The target was the bacterial ribonuclease VapC: MSWLLDTNVLSEPHQRTPNRKVMDWLDAQPEAEMFVCAITLGELQSGAARLPEGPKRRRLLNWLNNDLRQRFAGRILPVDERVSLAWGNLLAANWRQPLPTVDSLIAATALAHGLTLATRNTQDMARTGASLFNPWEE

The starting nanobody, numbered sequentially along its chain, was: EVQLVESGGGLVQTGDSLRLSCAASGSDLSRSSMAWFRQAPGKQRELVARVYGDGSTNYADFAKVRFTISRDTAKQTVYLQMSSLRPEDTAVYYCAVEKSLLTYWGQGTQVTVSS

The predicted pose of the binder on its target:
Amino acid sequence: MSWLLDTNVLSEPHQRTPNRKVMDWLDAQPEAEMFVCAITLGELQSGAARLPEGPKRRRLLNWLNNDLRQRFAGRILPVDERVSLAWGNLLAANWRQPLPTVDSLIAATALAHGLTLATRNTQDMARTGASLFNPWEE
Amino acid sequence: EVQLVESGGGLVQTGDSLRLSCAASGSDLSRSSMAWFRQAPGKQRELVARVYGDGSTNYADFAKVRFTISRDTAKQTVYLQMSSLRPEDTAVYYCAVEKSLLTYWGQGTQVTVSS
């Protein structure tokens, strides 16, 4: 099974006390089957860059730019034409109750590539039709 | 808890070959990626090669022709075969295990290539 990891899953190993179920799930999955949306890199960059200048900010930016991006080379999925068209279909299906833009782009990426979206926030994604998995709850 | 032991470094001459080994213990790493990085004096640590749990590989541009990464899954050991070594390959070579989106590092082994 192939996974699209969102921001909260990618951040979990860096928490003071990472959730054990999430870490056990990460251990059980082949990392080669894990993908990251390019927008999720933007979310990680924003979160780290908003921290005060200091050791934590430097560690997270270094991790993002010198570990994660290199590790996921070839598995960072852009918002390309195919994803954009899938996104347009989501917008049309939800025109009366618009989806949040970033969440809908991530869901469209999962749909276009046939991936299961691993996220803590499955409720936010419920209307998208993407396959969802919450490693905190299972 | 992941423990890494590198070996095989040393002083060699330009054009020589050298094989680095790294044995990992303390966890089941059959699904994890293993990698070699290097750090020359005054430079940042850089990827040399990575082998994924499925056996596929990824190489830095400088390593594609001259270096080969491989693993023995039963022994949880990763190897770096280096050939046609050059003085610019002089560095500390670090073994890494990539597990649960974290990286665990060995202590490093020195490779020095003389003219």

All structures and changes in binding came from computation rather than measurement.

## Step 1: Arg50Trp + Tyr52Phe

In the binder's CDR2, Arg50 grazed target Gln70 and Arg71, and Tyr52 grazed target Arg71 and Arg75. The Arg50Trp + Tyr52Phe change was predicted to hurt binding severely and was dropped. No reliable pose emerged, so contacts could not explain the loss.

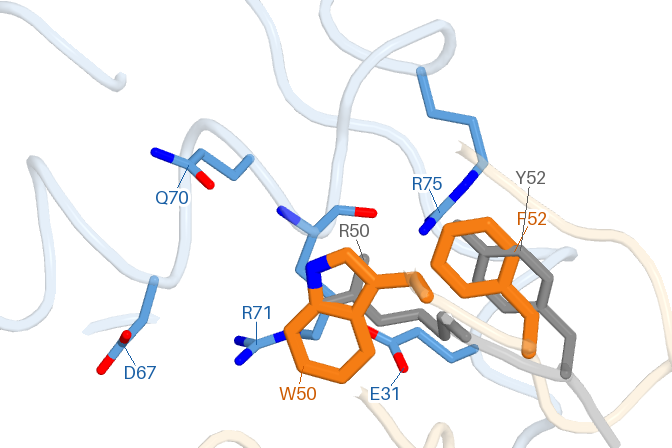
Arg50Trp + Tyr52Phe, with old side chains gray, new ones orange, and target Glu31, Asp67, Gln70, Arg71 and Arg75 blue. The close-ups each come from a single predicted structure, whose polar contacts are dashed; some don't hold up in repeat predictions, and the text doesn't count them.

## Step 2: Arg31Phe + Ser33Gln

In CDR1, Arg31 rested against target Ala28 and hydrogen-bonded to its backbone, while Ser33 had no stable partner. The pair improved predicted binding and entered the working design. Phe31 lay across target Ala28, Gln29 and Pro30, and Gln33 hydrogen-bonded to target Glu31, although binder Leu47 lost contact with target Gln70. Broader packing, the new hydrogen bond or both may have helped.

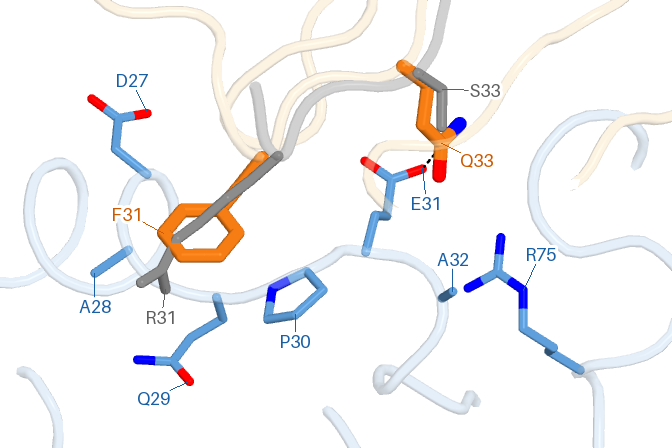
Arg31Phe + Ser33Gln, with target Asp27 through Ala32 and Arg75.

## Step 3: Glu98Arg + Thr103Ile

In CDR3, Glu98 leaned on target Arg71, and Thr103 hydrogen-bonded to target Asp67 and Arg71. Edited this way, the binder was expected to bind much less strongly, and the pair was discarded. The complex could not be modelled confidently. Arg98 may have repelled target Arg71, and isoleucine lacked threonine's hydrogen-bonding hydroxyl.

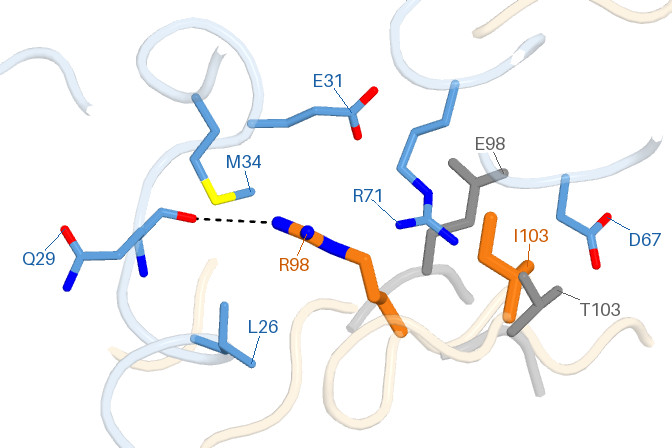
Glu98Arg + Thr103Ile, with target Glu31, Asp67 and Arg71.

## Step 4: Ser100His + Leu102Glu

Binder Ser100 hydrogen-bonded to target Asp27, while Leu102 touched target Pro13 and made a backbone hydrogen bond with target Arg71. Against the working design, the edits were predicted to leave a far poorer binder and were rejected. The pose was uncertain, but a charge beside nonpolar target Pro13 was a plausible cost.

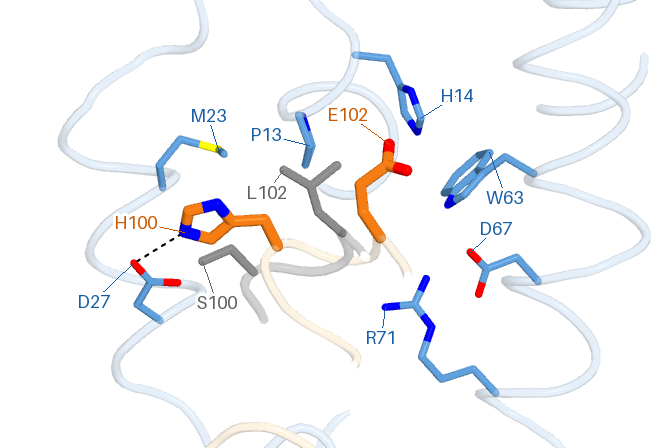
Ser100His + Leu102Glu, with target Pro13, Asp27 and Arg71.

## Step 5: Asp28Gly

Asp28 in CDR1 had no consistent target contact. With Asp28Gly, the modelled interaction was reinforced, and the edit was kept. Gly28 brushed target Asp27, while binder Lys99 and Leu101 lost packing against target Asp27 and Glu31, respectively. Removing a negative charge near that aspartate, or freeing the backbone, may explain the gain.

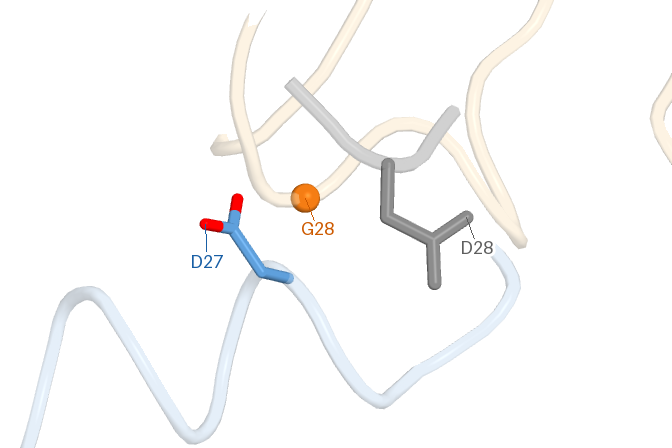
Asp28Gly, with target Asp27.

## Step 6: Tyr52Arg + Glu98Gln + Ser100Arg

Binder Tyr52 now lacked a steady partner, Glu98 lay against target Arg71, and Ser100 hydrogen-bonded to target Asp27. The triple change helped predicted binding and was carried forward. Arg100 formed salt bridges with target Asp24 and Asp27 and lay along target Met23. Gln98 stayed against target Arg71, with which binder Leu101 gained a backbone hydrogen bond, and Arg52 found no stable contact. Charge pairing was a likely benefit, though no edit was tested alone.

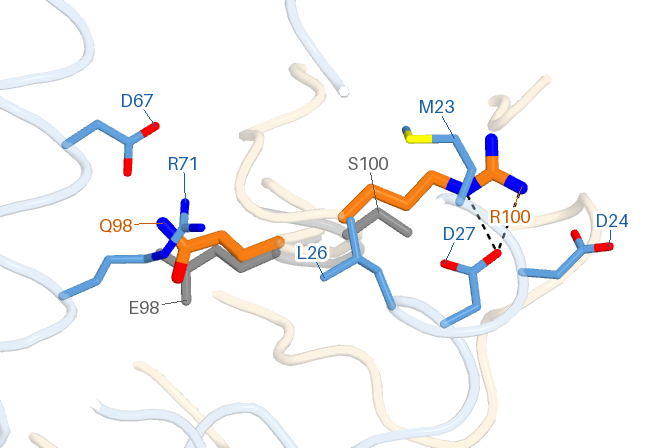
Glu98Gln + Ser100Arg, with target Met23, Asp24, Asp27 and Arg71.

## Step 7: Gly28Arg + Arg100Thr

Binder Gly28 only skimmed target Asp27, whereas Arg100 paired with both target Asp24 and Asp27. These edits greatly impaired computed binding and were dropped. Arg28 contacted target Asp27, and Thr100 touched target Met23, Leu26 and Asp27. Neither formed a salt bridge, suggesting that packing could not replace the lost charge pairs.

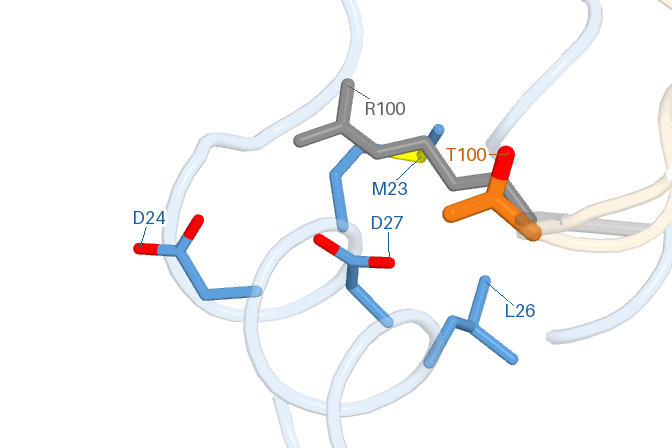
Arg100Thr, with target Met23, Asp24, Leu26 and Asp27.

## Step 8: Asp54Asn + Asn58Glu

Neither CDR2 residue had engaged the target steadily. With both edits, the binder was expected to bind more strongly, and it became the working design. Asn54 lightly touched target Pro30 and Ala32, Glu58 remained unengaged, and binder Arg52 came near the like-charged target Arg75. These contacts did not explain the gain.

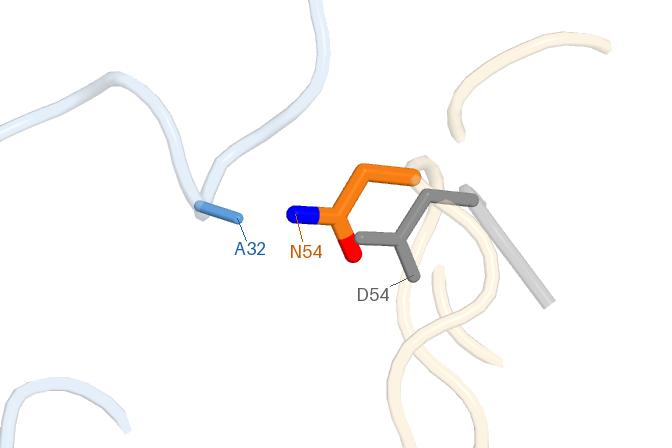
Asp54Asn, with target Ala32.

## Step 9: Arg50Val + Gln98Asp

Binder Arg50 grazed target Gln70 and Arg71, and Gln98 rested on the latter. Relative to the working design, the pair was predicted to give a much poorer binder and was rejected. No dependable pose was found. The shorter side chains may have failed to reach target Arg71, and together with step 1, the result hinted that Arg50 mattered despite its light contact.

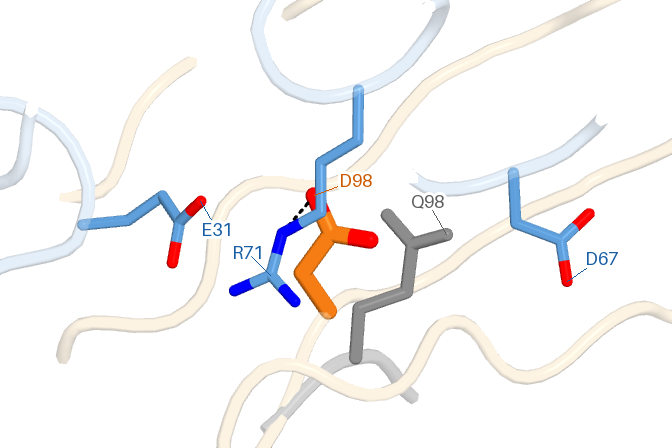
Gln98Asp, with target Glu31, Asp67 and Arg71.

## Step 10: Thr103Asn

Binder Thr103 hydrogen-bonded to target Asp67 and Arg71. Under Thr103Asn, predicted binding was essentially undisturbed, and threonine was retained. Asn103 bonded only to target Asp67, and binder Leu101 lost its backbone hydrogen bonds with target Trp63 and Arg71. Binder Arg50 settled against target Arg71, perhaps compensating.

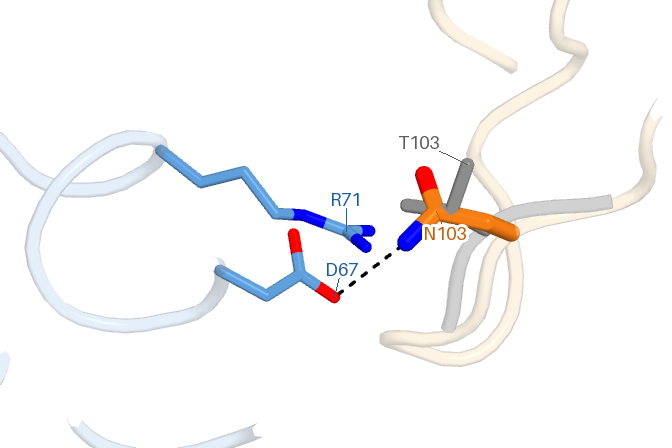
Thr103Asn, with target Asp67 and Arg71.

## Step 11: Gly28Glu + Asn54Phe + Leu102Tyr

Binder Gly28 brushed target Asp27, Asn54 brushed target Pro30 and Ala32, and Leu102 engaged target Pro13 and Arg71. The change hurt predicted binding badly and was discarded. The binder could not be placed reliably. Renewed negative charge near target Asp27, or crowding by either aromatic ring, may have been responsible.

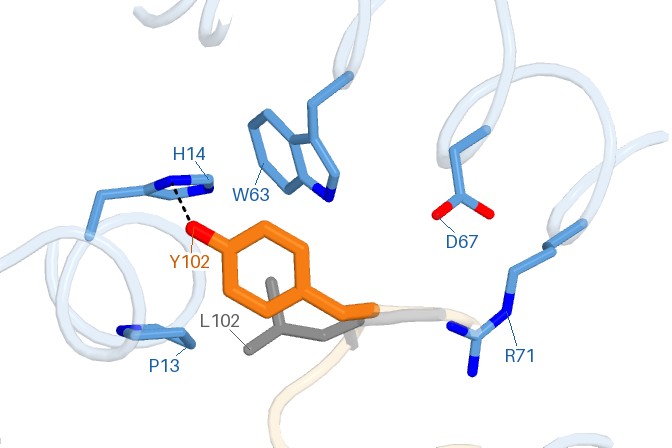
Leu102Tyr, with target Pro13, His14, Trp63 and Arg71.

## Step 12: Gly55Ser + Thr57Lys

Gly55 and Thr57 in CDR2 made no lasting target contact. The pair hardly moved computed binding and was not adopted. Neither new side chain engaged the target, which probably explained the tolerance.

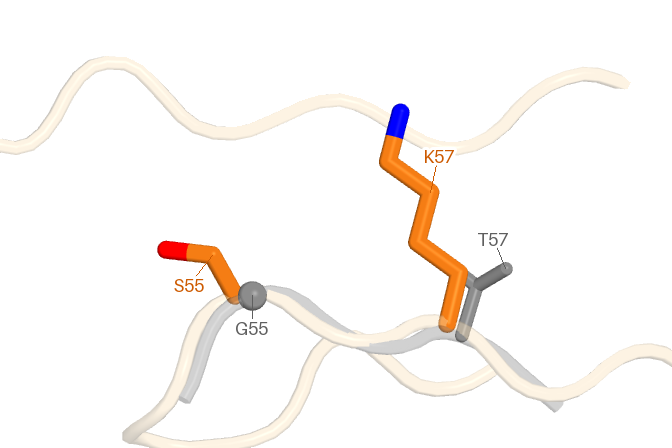
Gly55Ser + Thr57Lys, with no target residue close enough to draw.

## Step 13: Asn54Ser + Arg100Lys

Binder Asn54 skimmed target Pro30 and Ala32, and Arg100 bridged target Asp24 and Asp27. So edited, the binder was expected to bind far less strongly, and the pair was dropped. No trustworthy pose resulted. Lysine kept the charge but may have been unable to span both aspartates as arginine's broad guanidinium group did, although Asn54Ser could also have contributed.

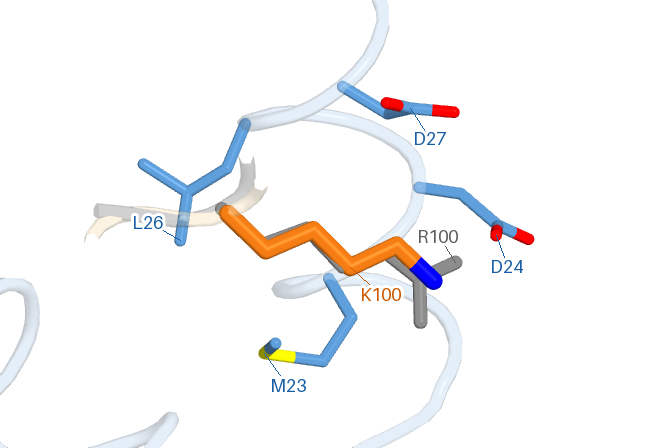
Arg100Lys, with target Met23, Asp24, Leu26 and Asp27.

## Step 14: Leu101Gln + Leu102Ile + Thr103Ser

Binder Leu101 nestled among target Leu5, Leu10, Pro13, Leu26 and Phe72. Leu102 touched target Pro13, and Thr103 bonded to target Asp67 and Arg71. Against the working design, the edits were predicted to leave a poorer binder and were rejected.

The pose shifted, and Gln101 left target Leu5, Leu10 and Phe72 and hydrogen-bonded to target Asp27 and Arg71. Ile102 met target Pro13, His14 and Trp63, while Ser103 bonded only to target Asp67. The new polar contacts probably did not repay the lost hydrophobic burial.

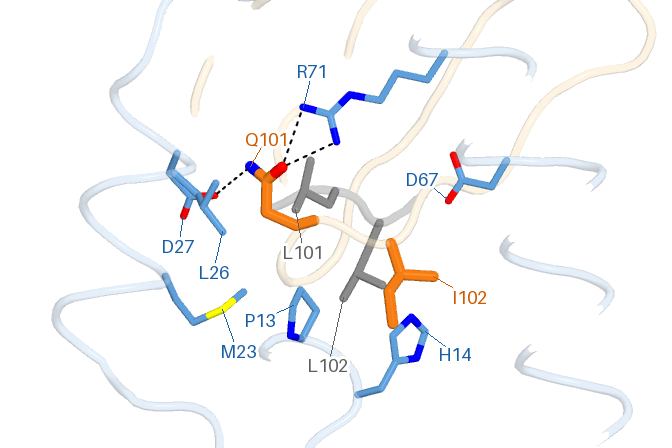
Leu101Gln + Leu102Ile, with target Pro13, His14, Leu26, Asp27 and Arg71.

## Step 15: Phe31Arg + Gly53Lys + Thr103Asn

Binder Phe31 covered target Ala28 through Pro30, Gly53 grazed target Pro30, and Thr103 bonded to target Asp67 and Arg71. Owing to these edits, the modelled interaction was severely undermined, and none was kept. Arg31 had no stable contact, Lys53 hydrogen-bonded to the backbone of target Asp27, and Asn103 retained both partners. Binder Gln44 gained a hydrogen bond to target Asn66, but binder Leu101 lost target Leu5 and Trp63. Since Thr103Asn alone had been neutral, the lost ring or the added lysine was the likelier cause.

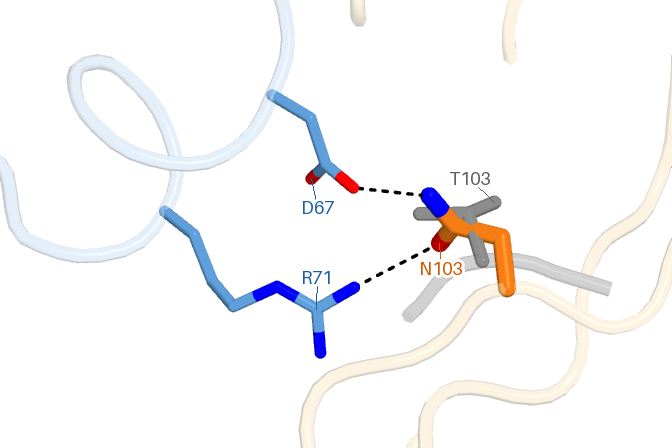
Thr103Asn, with target Asp67 and Arg71.

## Step 16: Gly55Ser + Thr103Asn

Binder Gly55 had no regular partner, while Thr103 bonded to target Asp67 and Arg71. The change was about neutral for predicted binding, and the working design stood. Ser55 stayed unengaged and the contact shifts of step 10 recurred, suggesting the same compensation.

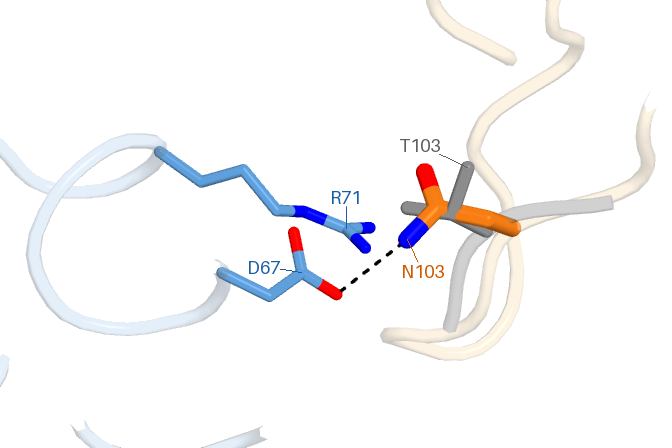
Thr103Asn, with target Asp67 and Arg71.

## Final design and target preferences

The best design carried Asp28Gly + Arg31Phe + Ser33Gln + Tyr52Arg + Asp54Asn + Asn58Glu + Glu98Gln + Ser100Arg. It was predicted to bind far better than the starting nanobody, through a confidently modelled interface.

Its sequence was: EVQLVESGGGLVQTGDSLRLSCAASGSGLSFSQMAWFRQAPGKQRELVARVRGNGSTEYADFAKVRFTISRDTAKQTVYLQMSSLRPEDTAVYYCAVQKRLLTYWGQGTQVTVSS

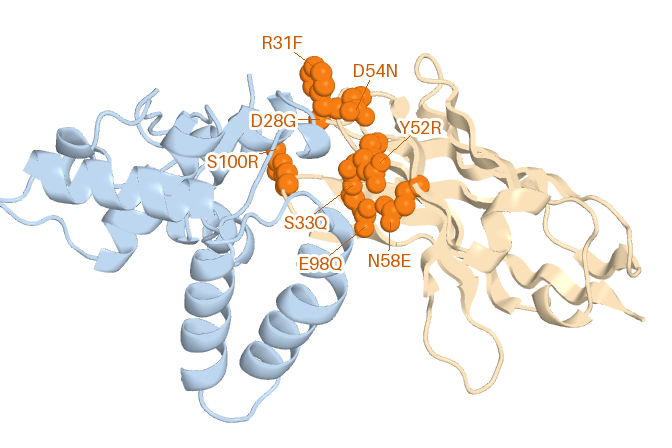
The final complex, with the target pale blue, the binder pale orange and side chains that differ from the start as orange spheres.

The predictions favored an interface carried by CDR3, with leucines at binder positions 101 and 102 against the hydrophobic patch around target Pro13. Beside them, Arg100 paired with target Asp24 and Asp27, and Lys99 with the latter. Gln98 suited target Arg71, and a small polar residue at 103, threonine or asparagine, suited target Asp67. In CDR1, the favored combination was glycine at 28, an aromatic ring at 31 against target Pro30, and glutamine at 33 bonding to target Glu31.

The predictions disfavored an acidic residue at binder position 28. They also argued against replacing Arg50 or Arg100, even with lysine at 100, and against arginine or aspartate at 98, a polar residue at 101, glutamate or tyrosine at 102, and isoleucine at 103. Apart from position 28, these cautions rested on combined edits, so each residue's share remained an inference.